User: The target is an AraC effector-binding domain-containing protein.

Target sequence: MTVEPTSAGPRVEIRSEQPCVAISVTTTPSEWGGVGTLVIEALEWLAARGLTPAGAPFLRHRLVGDGGRPFRLEIGWPVEAPVEGAGRVVAGVIPAGRYAVLVHAGHPDRLPESCKALELWGADRGLEWDVHRDGAEEVWGGRFEFYLTDPAERPDPEEWLTEIAYRVRDEPAG

Starting binder: GLSPMMELLLEAAEAAGIDPDDLEGMSFAEIFQALVETGDAEDIFDFLEESSDDDEVVWQFARMLWHYFARKHLRKSRRRRR

Here is the predicted structure of the unmutated complex.
């Protein structure tokens, strides 16, 4: 009898809808310094309302251009129940559906290897991502990174767990 | 040679005022802790914005920092508010 796999290889999971809050930003990796504090803004927004996150913080890729630039991200936190957004903090959901999931174990500089592994795994199984092209950009229905490890508890990045989750179409490609 | 991520970490630590000689022989984790305990979040992110390193390396490093500061800030907020 297997226990819950936390670092197992790639798999498909069916996930329930999860309420969240996020700040949306269009940016490039070299401009990350200017948007890095937005996650703190989202946390302070929750704290001012007496709320705490229900789980790990996430990055969500909404739009991805060729070579990944420019792109639109949501930086956010799951919450226990729906809330009303205000200002830059929007209320939303992590959508329900089928997700191809892989937990990256180790230093984040190797995260691209895990993303590639998940993508190859899905292609081998005929999975189709919930994505469509709009001009030069890919529009993703659910492409997430969940940062599972608290760095204050595990300061060695080699012990960190990052969950990669790509929403999969539920029906054959049409 | 050093990985691009380790080189960026060392540059960030130096920009935060940490003496490079104090970092000799330290692991990535040890240097990362020194940086985040010494530097201000805003100053460290400002350093990254000015960095000329590869976009992929900067992007991965920024993820580590925002993840760290987000969780640290959450603990401070809980203690102050409750």
């Amino acid at each position: 009898m297997t226990v819950e796999p936390t670092s197992a290889g790639p798999r498909v999971e069916i996930r329930s809808e999860q309420p969240c809050v996020a700040i949306s930003v269009t940016t490039t990796p070299s401009e990350w310094g200017g948007v890095g504090t937005l996650v703190i803004e989202a946390l302070e927004w929750l704290a001012a309302r007496g709320l705490t996150p229900a789980g790990a913080p996430f990055l969500r890729h909404r739009l991805v251009g060729d070579g990944g630039r420019p792109f639109r991200l949501e930086i956010g936190w799951p919450v226990e129940a729906p809330v009303e957004g205000a200002g830059r903090v929007v209320a939303g959901v992590i959508p329900a559906g089928r997700y191809a999931v892989l937990v990256h174990a180790g230093h984040p500089d190797r995260l691209p290897e895990s993303c590639k592994a998940l993508e190859l795994w899905g292609a081998d199984r005929g999975l189709e991502w919930d994505v469509h092209r709009d001009g030069a950009e890919e529009v993703w229905g659910g492409r997430f990174e969940f940062y599972l490890t608290d760095p204050a508890e595990r300061p060695d990045p080699e012990e960190w767990l990052t969950e990669i989750a790509y929403r999969v179409r539920d029906e054959p490609a049409g | 040679g050093l990985s691009p991520m380790m080189e960026l970490l060392l540059e960030a630590a130096e920009a935060a005022g940490i003496d490079p000689d104090d970092l000799e022989g330290m692991s990535f984790a040890e240097i990362f802790q020194a940086l985040v305990e010494t530097g201000d979040a805003e100053d460290i992110f400002d350093f990254l914005e000015e960095s000329s390193d590869d976009d992929e390396v900067v992007w991965q490093f920024a993820r580590m920092l925002w993840h760290y500061f987000a969780r640290k800030h959450l603990r401070k907020s809980r203690r102050r508010r409750r």

Every structure and binding effect discussed here is predicted rather than measured.

Does the binder gain or lose affinity with the mutation A62V?

Advisor: It gains predicted affinity, by a large margin. The starting binder has no reliably modelled position on the target, whereas this design settles into place with V62, in its fourth helix, against target W32. Valine's extra methyl groups probably give it a hydrophobic fit to the indole ring that alanine cannot make. This design becomes the template for further mutations.

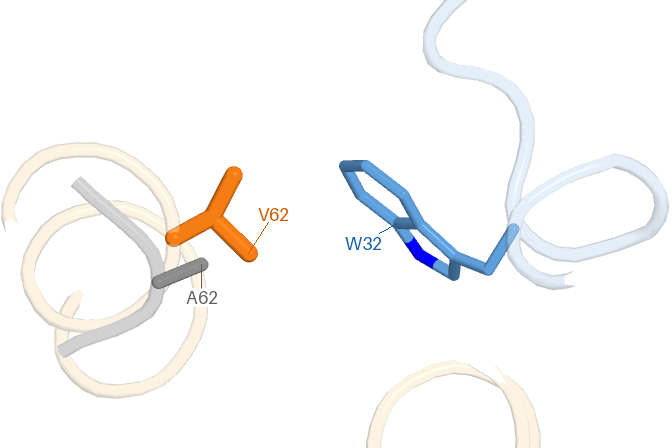
A62V beside target W32, with the old side chain gray, the new one orange and target residues blue. Only one of the repeated predictions is pictured each time, with dashes for its possible hydrogen bonds; some don't hold up in repeat predictions, and the text doesn't count them.

User: Rank F28W+F32Y+E49D+E56K against the template: which binds more strongly?

Advisor: The template is predicted to bind far more strongly, and the variant cannot be placed with confidence. In the template, binder F28 in helix 2 lies against target H107 and P157, while E49 in helix 3 meets target S30 and hydrogen-bonds to the G33 backbone. Binder F32 and E56 only graze the target. A bulkier ring at 28 or a shorter acid at 49 could spoil the fit, but neither is tested alone.

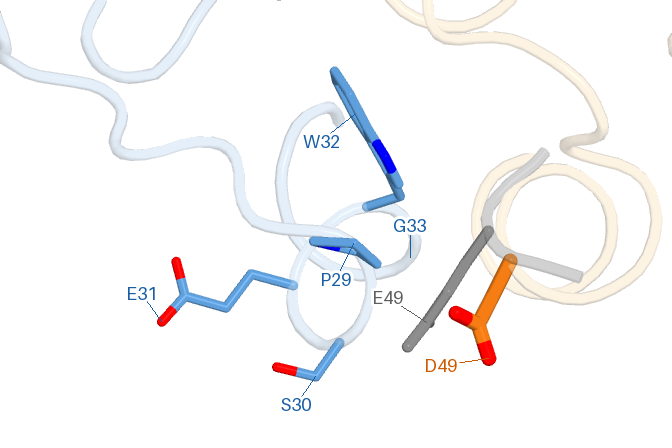
E49D with target P29, S30, E31, W32 and G33.

User: Is E42R+M64E+F69L+A70E an upgrade for binding?

Advisor: No, it's a large predicted downgrade, with no dependable binding mode. Binder E42 is marginal, but M64 normally nestles among target H107, P108, P157 and W160, F69 covers target I40, and A70 fits against target P57 and W77. Putting carboxylates at 64 and 70, against such largely nonpolar surfaces, is a plausible cause.

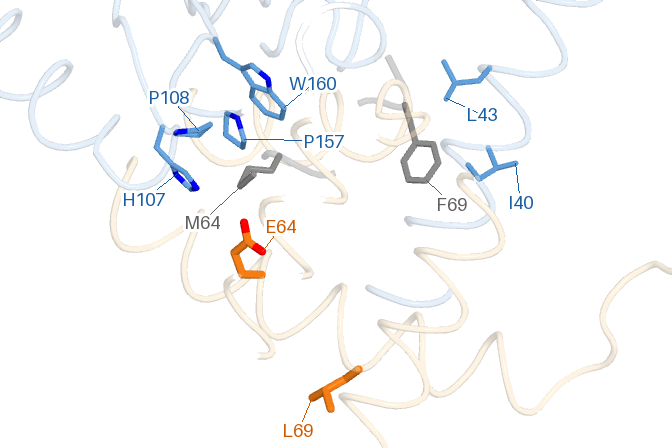
M64E+F69L overlaid on the template's pose, with target I40, H107, P108, P157 and W160.

User: Verdict on D46P+D55T+H67Q+R81N?

Advisor: Strongly detrimental in the prediction, which yields no convincing complex. The template's H67 rests on target Y147, P151 and W160 and hydrogen-bonds to the T149 backbone; the other mutated residues make little or no contact. However, binder D46 lies in helix 3, where proline could disrupt the backbone, so the damage need not come from position 67.

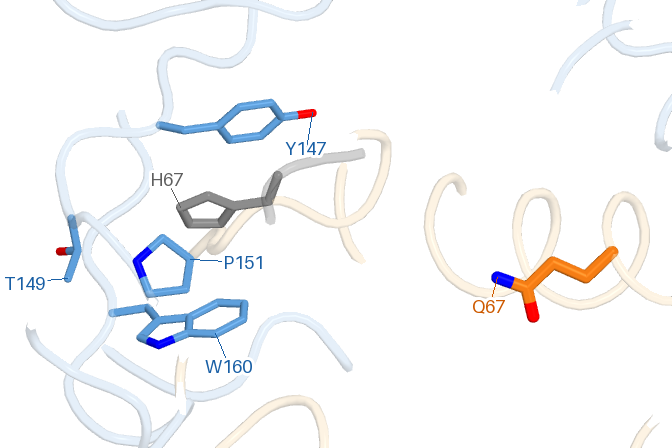
H67Q overlaid on the template's pose, with target Y147, T149, P151 and W160.

User: Does F32W+F45Y+D46P+L74I gain or lose affinity?

Advisor: It loses a great deal of predicted affinity, and its placement becomes uncertain. Of these binder residues, only F45 is firmly engaged in the template, against target W32 and G36. An added hydroxyl might fit poorly there, though the proline in helix 3 is again a suspect.

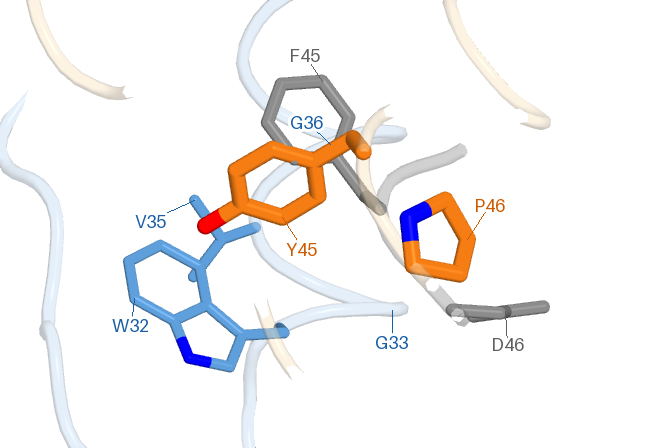
F45Y+D46P overlaid on the template's pose, with target W32, G33, V35 and G36.

User: Which binds more strongly, F28M+F32L+E49D+A70L or the template?

Advisor: The template, by a wide predicted margin. The variant, which finds no clear docking position, removes aromatic rings from helix 2, shortens the acid that reaches target G33, and enlarges the alanine facing target P57 and W77. Crowding at binder position 70 is one possible explanation among these.

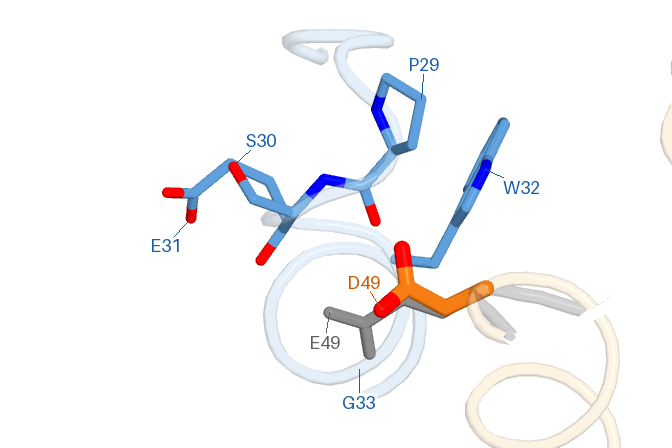
E49D overlaid on the template's pose, with target P29 through G33.

User: Is S77R an upgrade?

Advisor: No, it's computed to be a large downgrade. Neither serine nor arginine at this position in the binder's helix 4 keeps a steady contact with the target, so the contacts don't explain the drop.

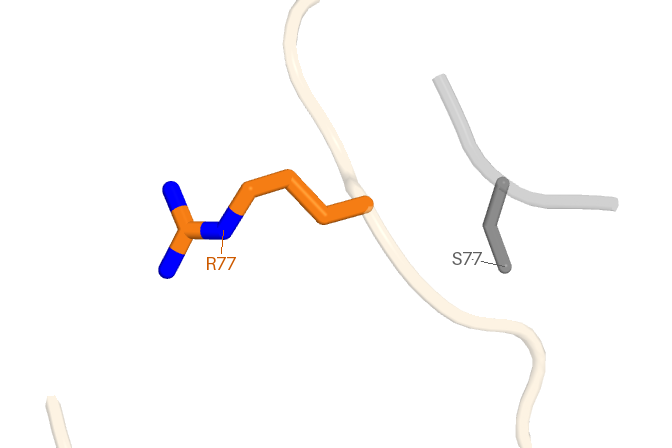
S77R with the template overlaid on the new pose and no target residue near enough to draw.

User: Verdict on R81E?

Advisor: Detrimental to predicted binding. Neither side chain engages the target from this spot near the binder's C-terminus. Elsewhere, binder W66 shifts from target L59 to P57, G76 and the F58 backbone, while binder Q33 and F69 lose target P155 and I40, respectively. How the charge reversal would cause that rearrangement is unclear.

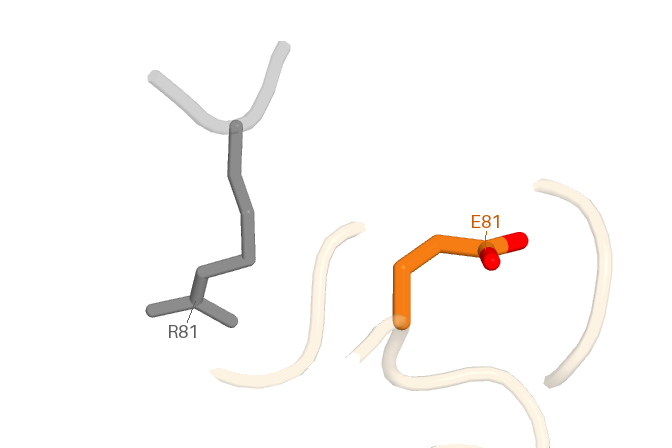
R81E with the template overlaid on the new pose and no target residue within drawing range.

User: Does E49S+D55Q+W59L+Y68I gain or lose affinity?

Advisor: It loses predicted affinity. Binder S49 touches target W32 but lacks glutamate's hydrogen bond to G33. Binder L59 keeps target L73 and adds target L59 and H61, but gives up W32. Binder I68 only skims target P151 and W160, where tyrosine sat firmly on P151. New contacts, including binder Q55 against target P29 and F71, apparently don't offset these losses and a looser hold on the target's P155 to P157 stretch.

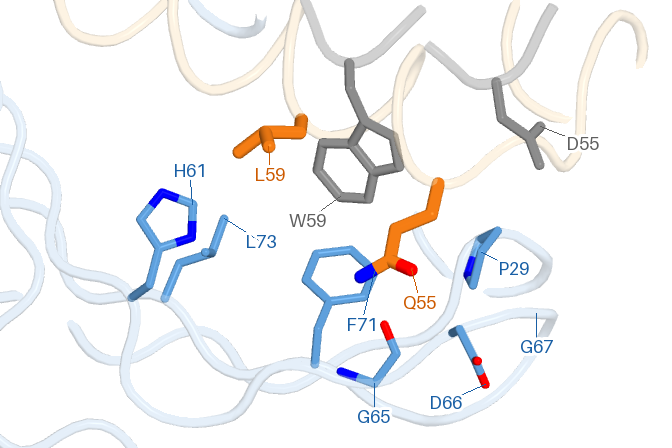
W59L+D55Q with target P29, H61, F71 and L73.

User: Rank E49R+M64L+L74K+K76F against the template.

Advisor: The template is expected to bind much more strongly; the variant has no well-defined pose. Binder L74 and K76 merely brush target A47, so the more obvious risks are losing E49's hydrogen bond and changing M64. Branched leucine may fit between the target's P108, P157 and W160 less well than flexible methionine, though this design cannot separate the effects.

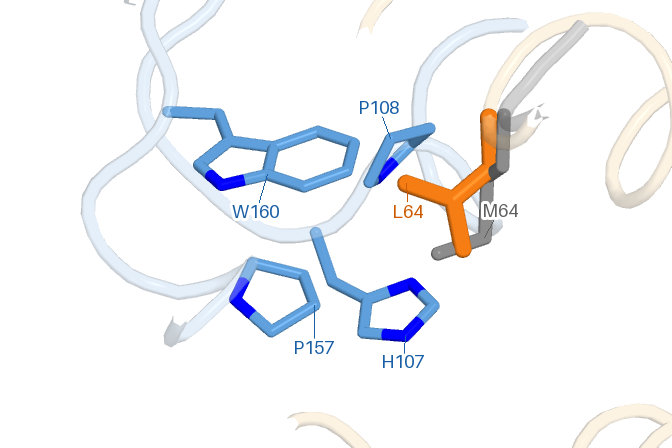
M64L overlaid on the template's pose, with target H107, P108, P157 and W160.

User: Is D46Q+W59V+V62W+W66E an upgrade?

Advisor: No, it's a severe predicted downgrade that leaves the complex unresolved. In the template, binder W59, V62 and W66 all gather around target W32, with W66 also reaching target L59 and I75. Shrinking one, enlarging another and charging the third probably dismantles this hydrophobic cluster.

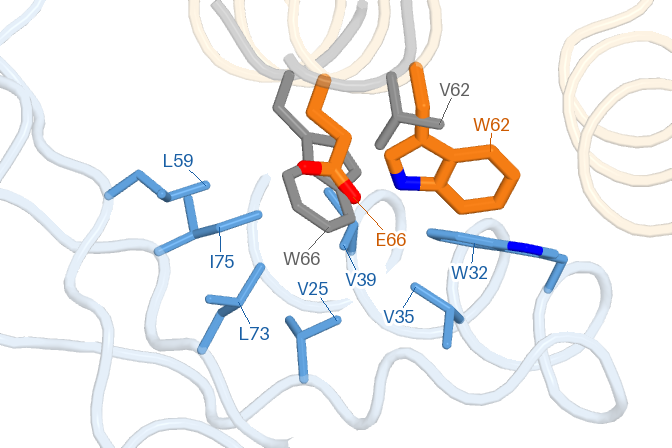
W66E+V62W overlaid on the template's pose, with target W32, V35, V39, L59, L73 and I75.

User: Verdict on Q60V?

Advisor: Detrimental, as modelled. Binder Q60 in helix 4 leans on target P112, whereas valine meets P108 and D109. Binder H67 gains packing against target T149, but the contacts of Q33, W66 and F69 with target P155, L59 and I40 disappear. A short, branched side chain here may nudge the helix out of position.

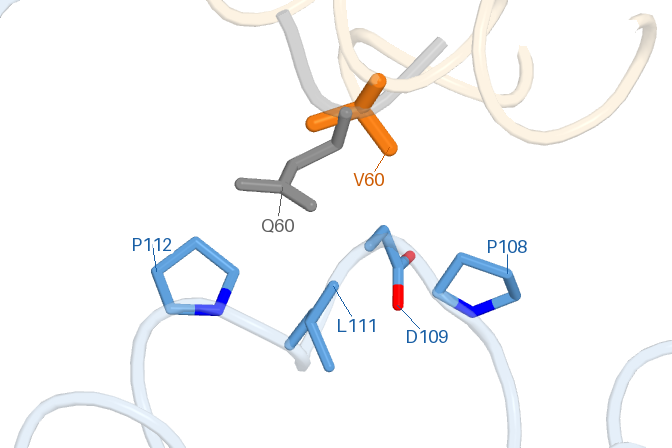
Q60V with target P108, D109, L111 and P112.

User: Does M5L+V58K+W59E+R71Y gain or lose affinity?

Advisor: It gains predicted affinity. In helix 4, Y71 retains arginine's contacts with target P57, D150 and P151 and its hydrogen bond to the Y147 backbone, and adds packing against Y147 and T149. An aromatic ring with a polar tip plausibly suits this proline-lined site. Binder E59 still touches target W32 but loses L73, L5 only grazes target H107, and K58 makes no lasting contact. R71Y is an attractive explanation, but the gain belongs to the whole set, which becomes the template.

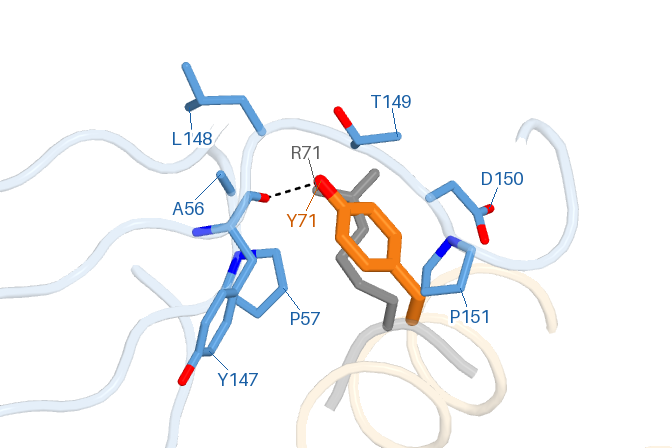
R71Y with target P57, Y147, T149, D150 and P151.

User: Rank S27T+D53V+W66I+H67Q against this template.

Advisor: The variant appears stronger in the prediction. Binder I66 keeps target G36 and V39, gives up W32, V35, L59 and I75, and picks up Y147, suggesting that a smaller hydrophobe is enough. Binder Q67 preserves histidine's packing and its hydrogen bond to the target T149 backbone, so H67Q, earlier part of a losing combination, is tolerated here. The loop mutations S27T and D53V stay clear of the target, while binder L5, F28 and F32 settle against target D109, H107 and W160, respectively. No single mutation can take the credit, and all four enter the template.

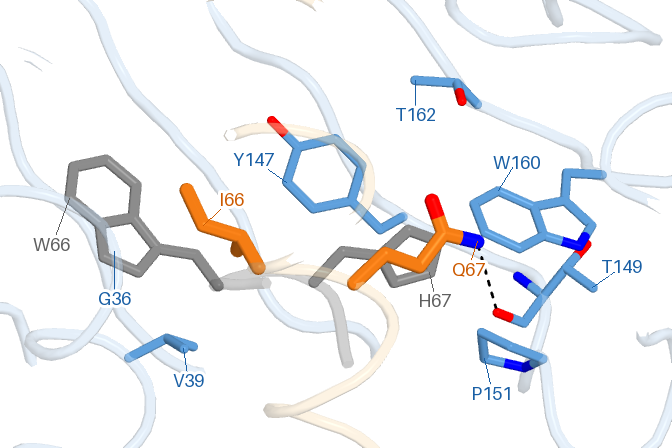
W66I+H67Q with target G36, V39, Y147, T149, P151 and W160.

User: Is R81Q an upgrade?

Advisor: No, it's a sideways move in predicted binding. Binder R81 now rests against target T52, and glutamine exchanges that for a hydrogen bond to the L51 backbone. One peripheral contact seems about as good as the other, and the template keeps R81.

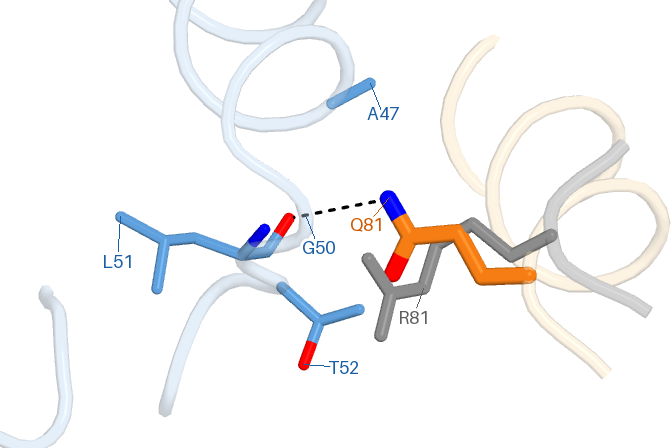
R81Q with target A47, G50, L51 and T52.

User: Verdict on E49T?

Advisor: Neutral, by prediction. In this template, binder E49 only brushes target S30, G33 and G34. Threonine sits against G33 and hydrogen-bonds to the G34 backbone, but its lower helix propensity may cancel any benefit. The template keeps E49.

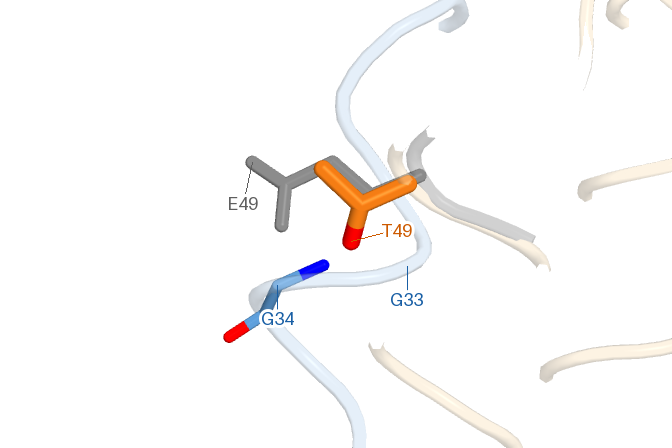
E49T with target G33 and G34.

User: Does F45Y+Q67L+Y71D+L74I gain or lose affinity?

Advisor: It loses predicted affinity heavily, and no trustworthy pose remains. Leucine's side chain cannot make binder Q67's hydrogen bond to target T149, and aspartate replaces the Y71 ring with a negative charge near target D150. Binder F45, against target G36 and T37, and L74, against target L43, P53 and W77, change too, so several losses may combine.

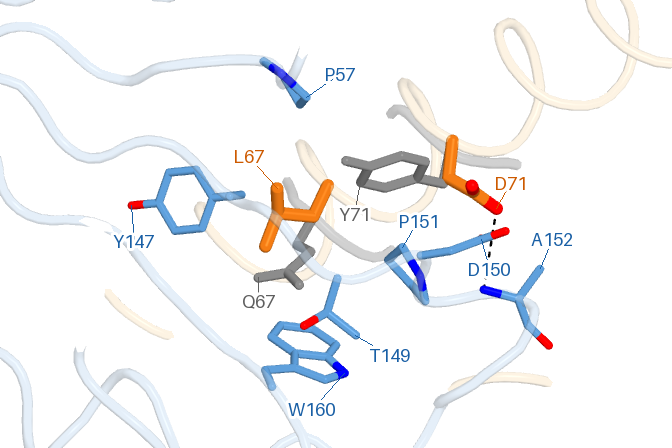
Q67L+Y71D with target P57, Y147, T149, D150, P151 and W160.

User: Which binds more strongly, Q67S or the template?

Advisor: The template is predicted to be far stronger. Serine still touches target Y147 but loses P151, W160 and the hydrogen bond to the T149 backbone. Binder L5 and F32 also let go of target D109 and W160, although helix 3 gains contact with target I40 and G34. Since histidine and glutamine both span this site, serine is probably too short.

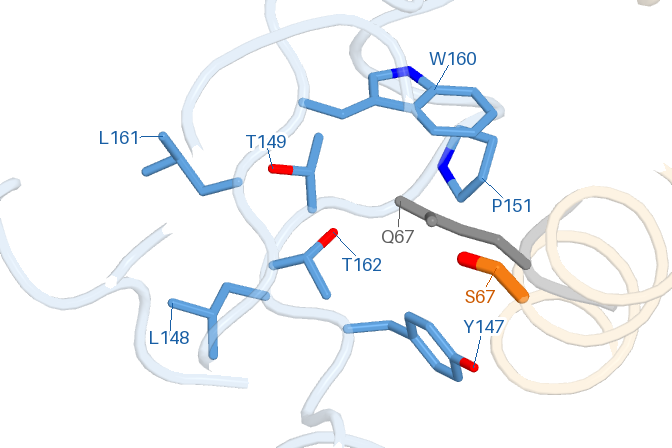
Q67S with target Y147, T149, P151 and W160.

User: Which design comes out best overall?

Advisor: The one carrying M5L+S27T+D53V+V58K+W59E+A62V+W66I+H67Q+R71Y, which has a confidently modelled interface and is predicted to bind far better than the start.

Final sequence: GLSPLMELLLEAAEAAGIDPDDLEGMTFAEIFQALVETGDAEDIFDFLEESSVDDEVKEQFVRMLIQYFAYKHLRKSRRRRR

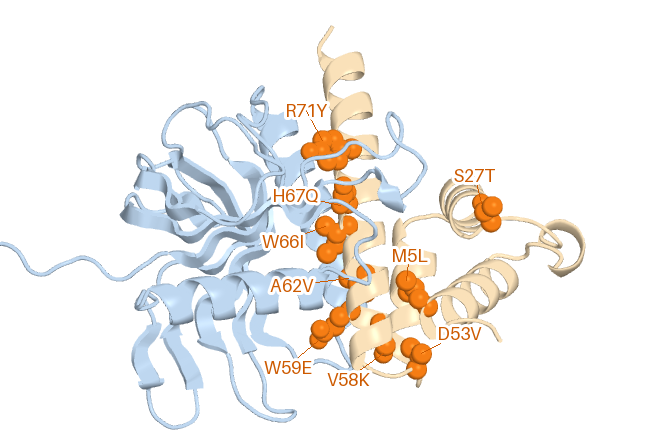
The final complex, with the target pale blue, the binder pale orange and side chains that differ from the start as orange spheres.

User: What does this target want from a binder?

Advisor: The predictions favor an interface carried by the binder's helix 4. Single mutations give the clearest evidence: valine rather than alanine at 62, against target W32; a long hydrogen-bonding side chain such as glutamine at 67, reaching past target Y147, P151 and W160 to the T149 backbone; and glutamine rather than valine at 60.

Combined mutations and modelled contacts suggest the rest. They favor tyrosine at 71 between target P57 and P151, methionine at 64 against target P108 and W160, a hydrophobe such as isoleucine at 66 by target V39, small alanine at 70 by target W77, and leucine at 74 by target L43. Binder F28, F32, F45 and F69 add aromatic packing, while R63 and R75 form salt bridges with target E145 and D150.

The predictions disfavor shortening 67 to serine and, for unclear reasons, S77R and R81E. With less certainty about individual causes, they also argue against proline in helix 3, bulky residues at 62 or 70, and acidic side chains at 64, 66, 70 or 71, where the binder meets the target's largely nonpolar surface.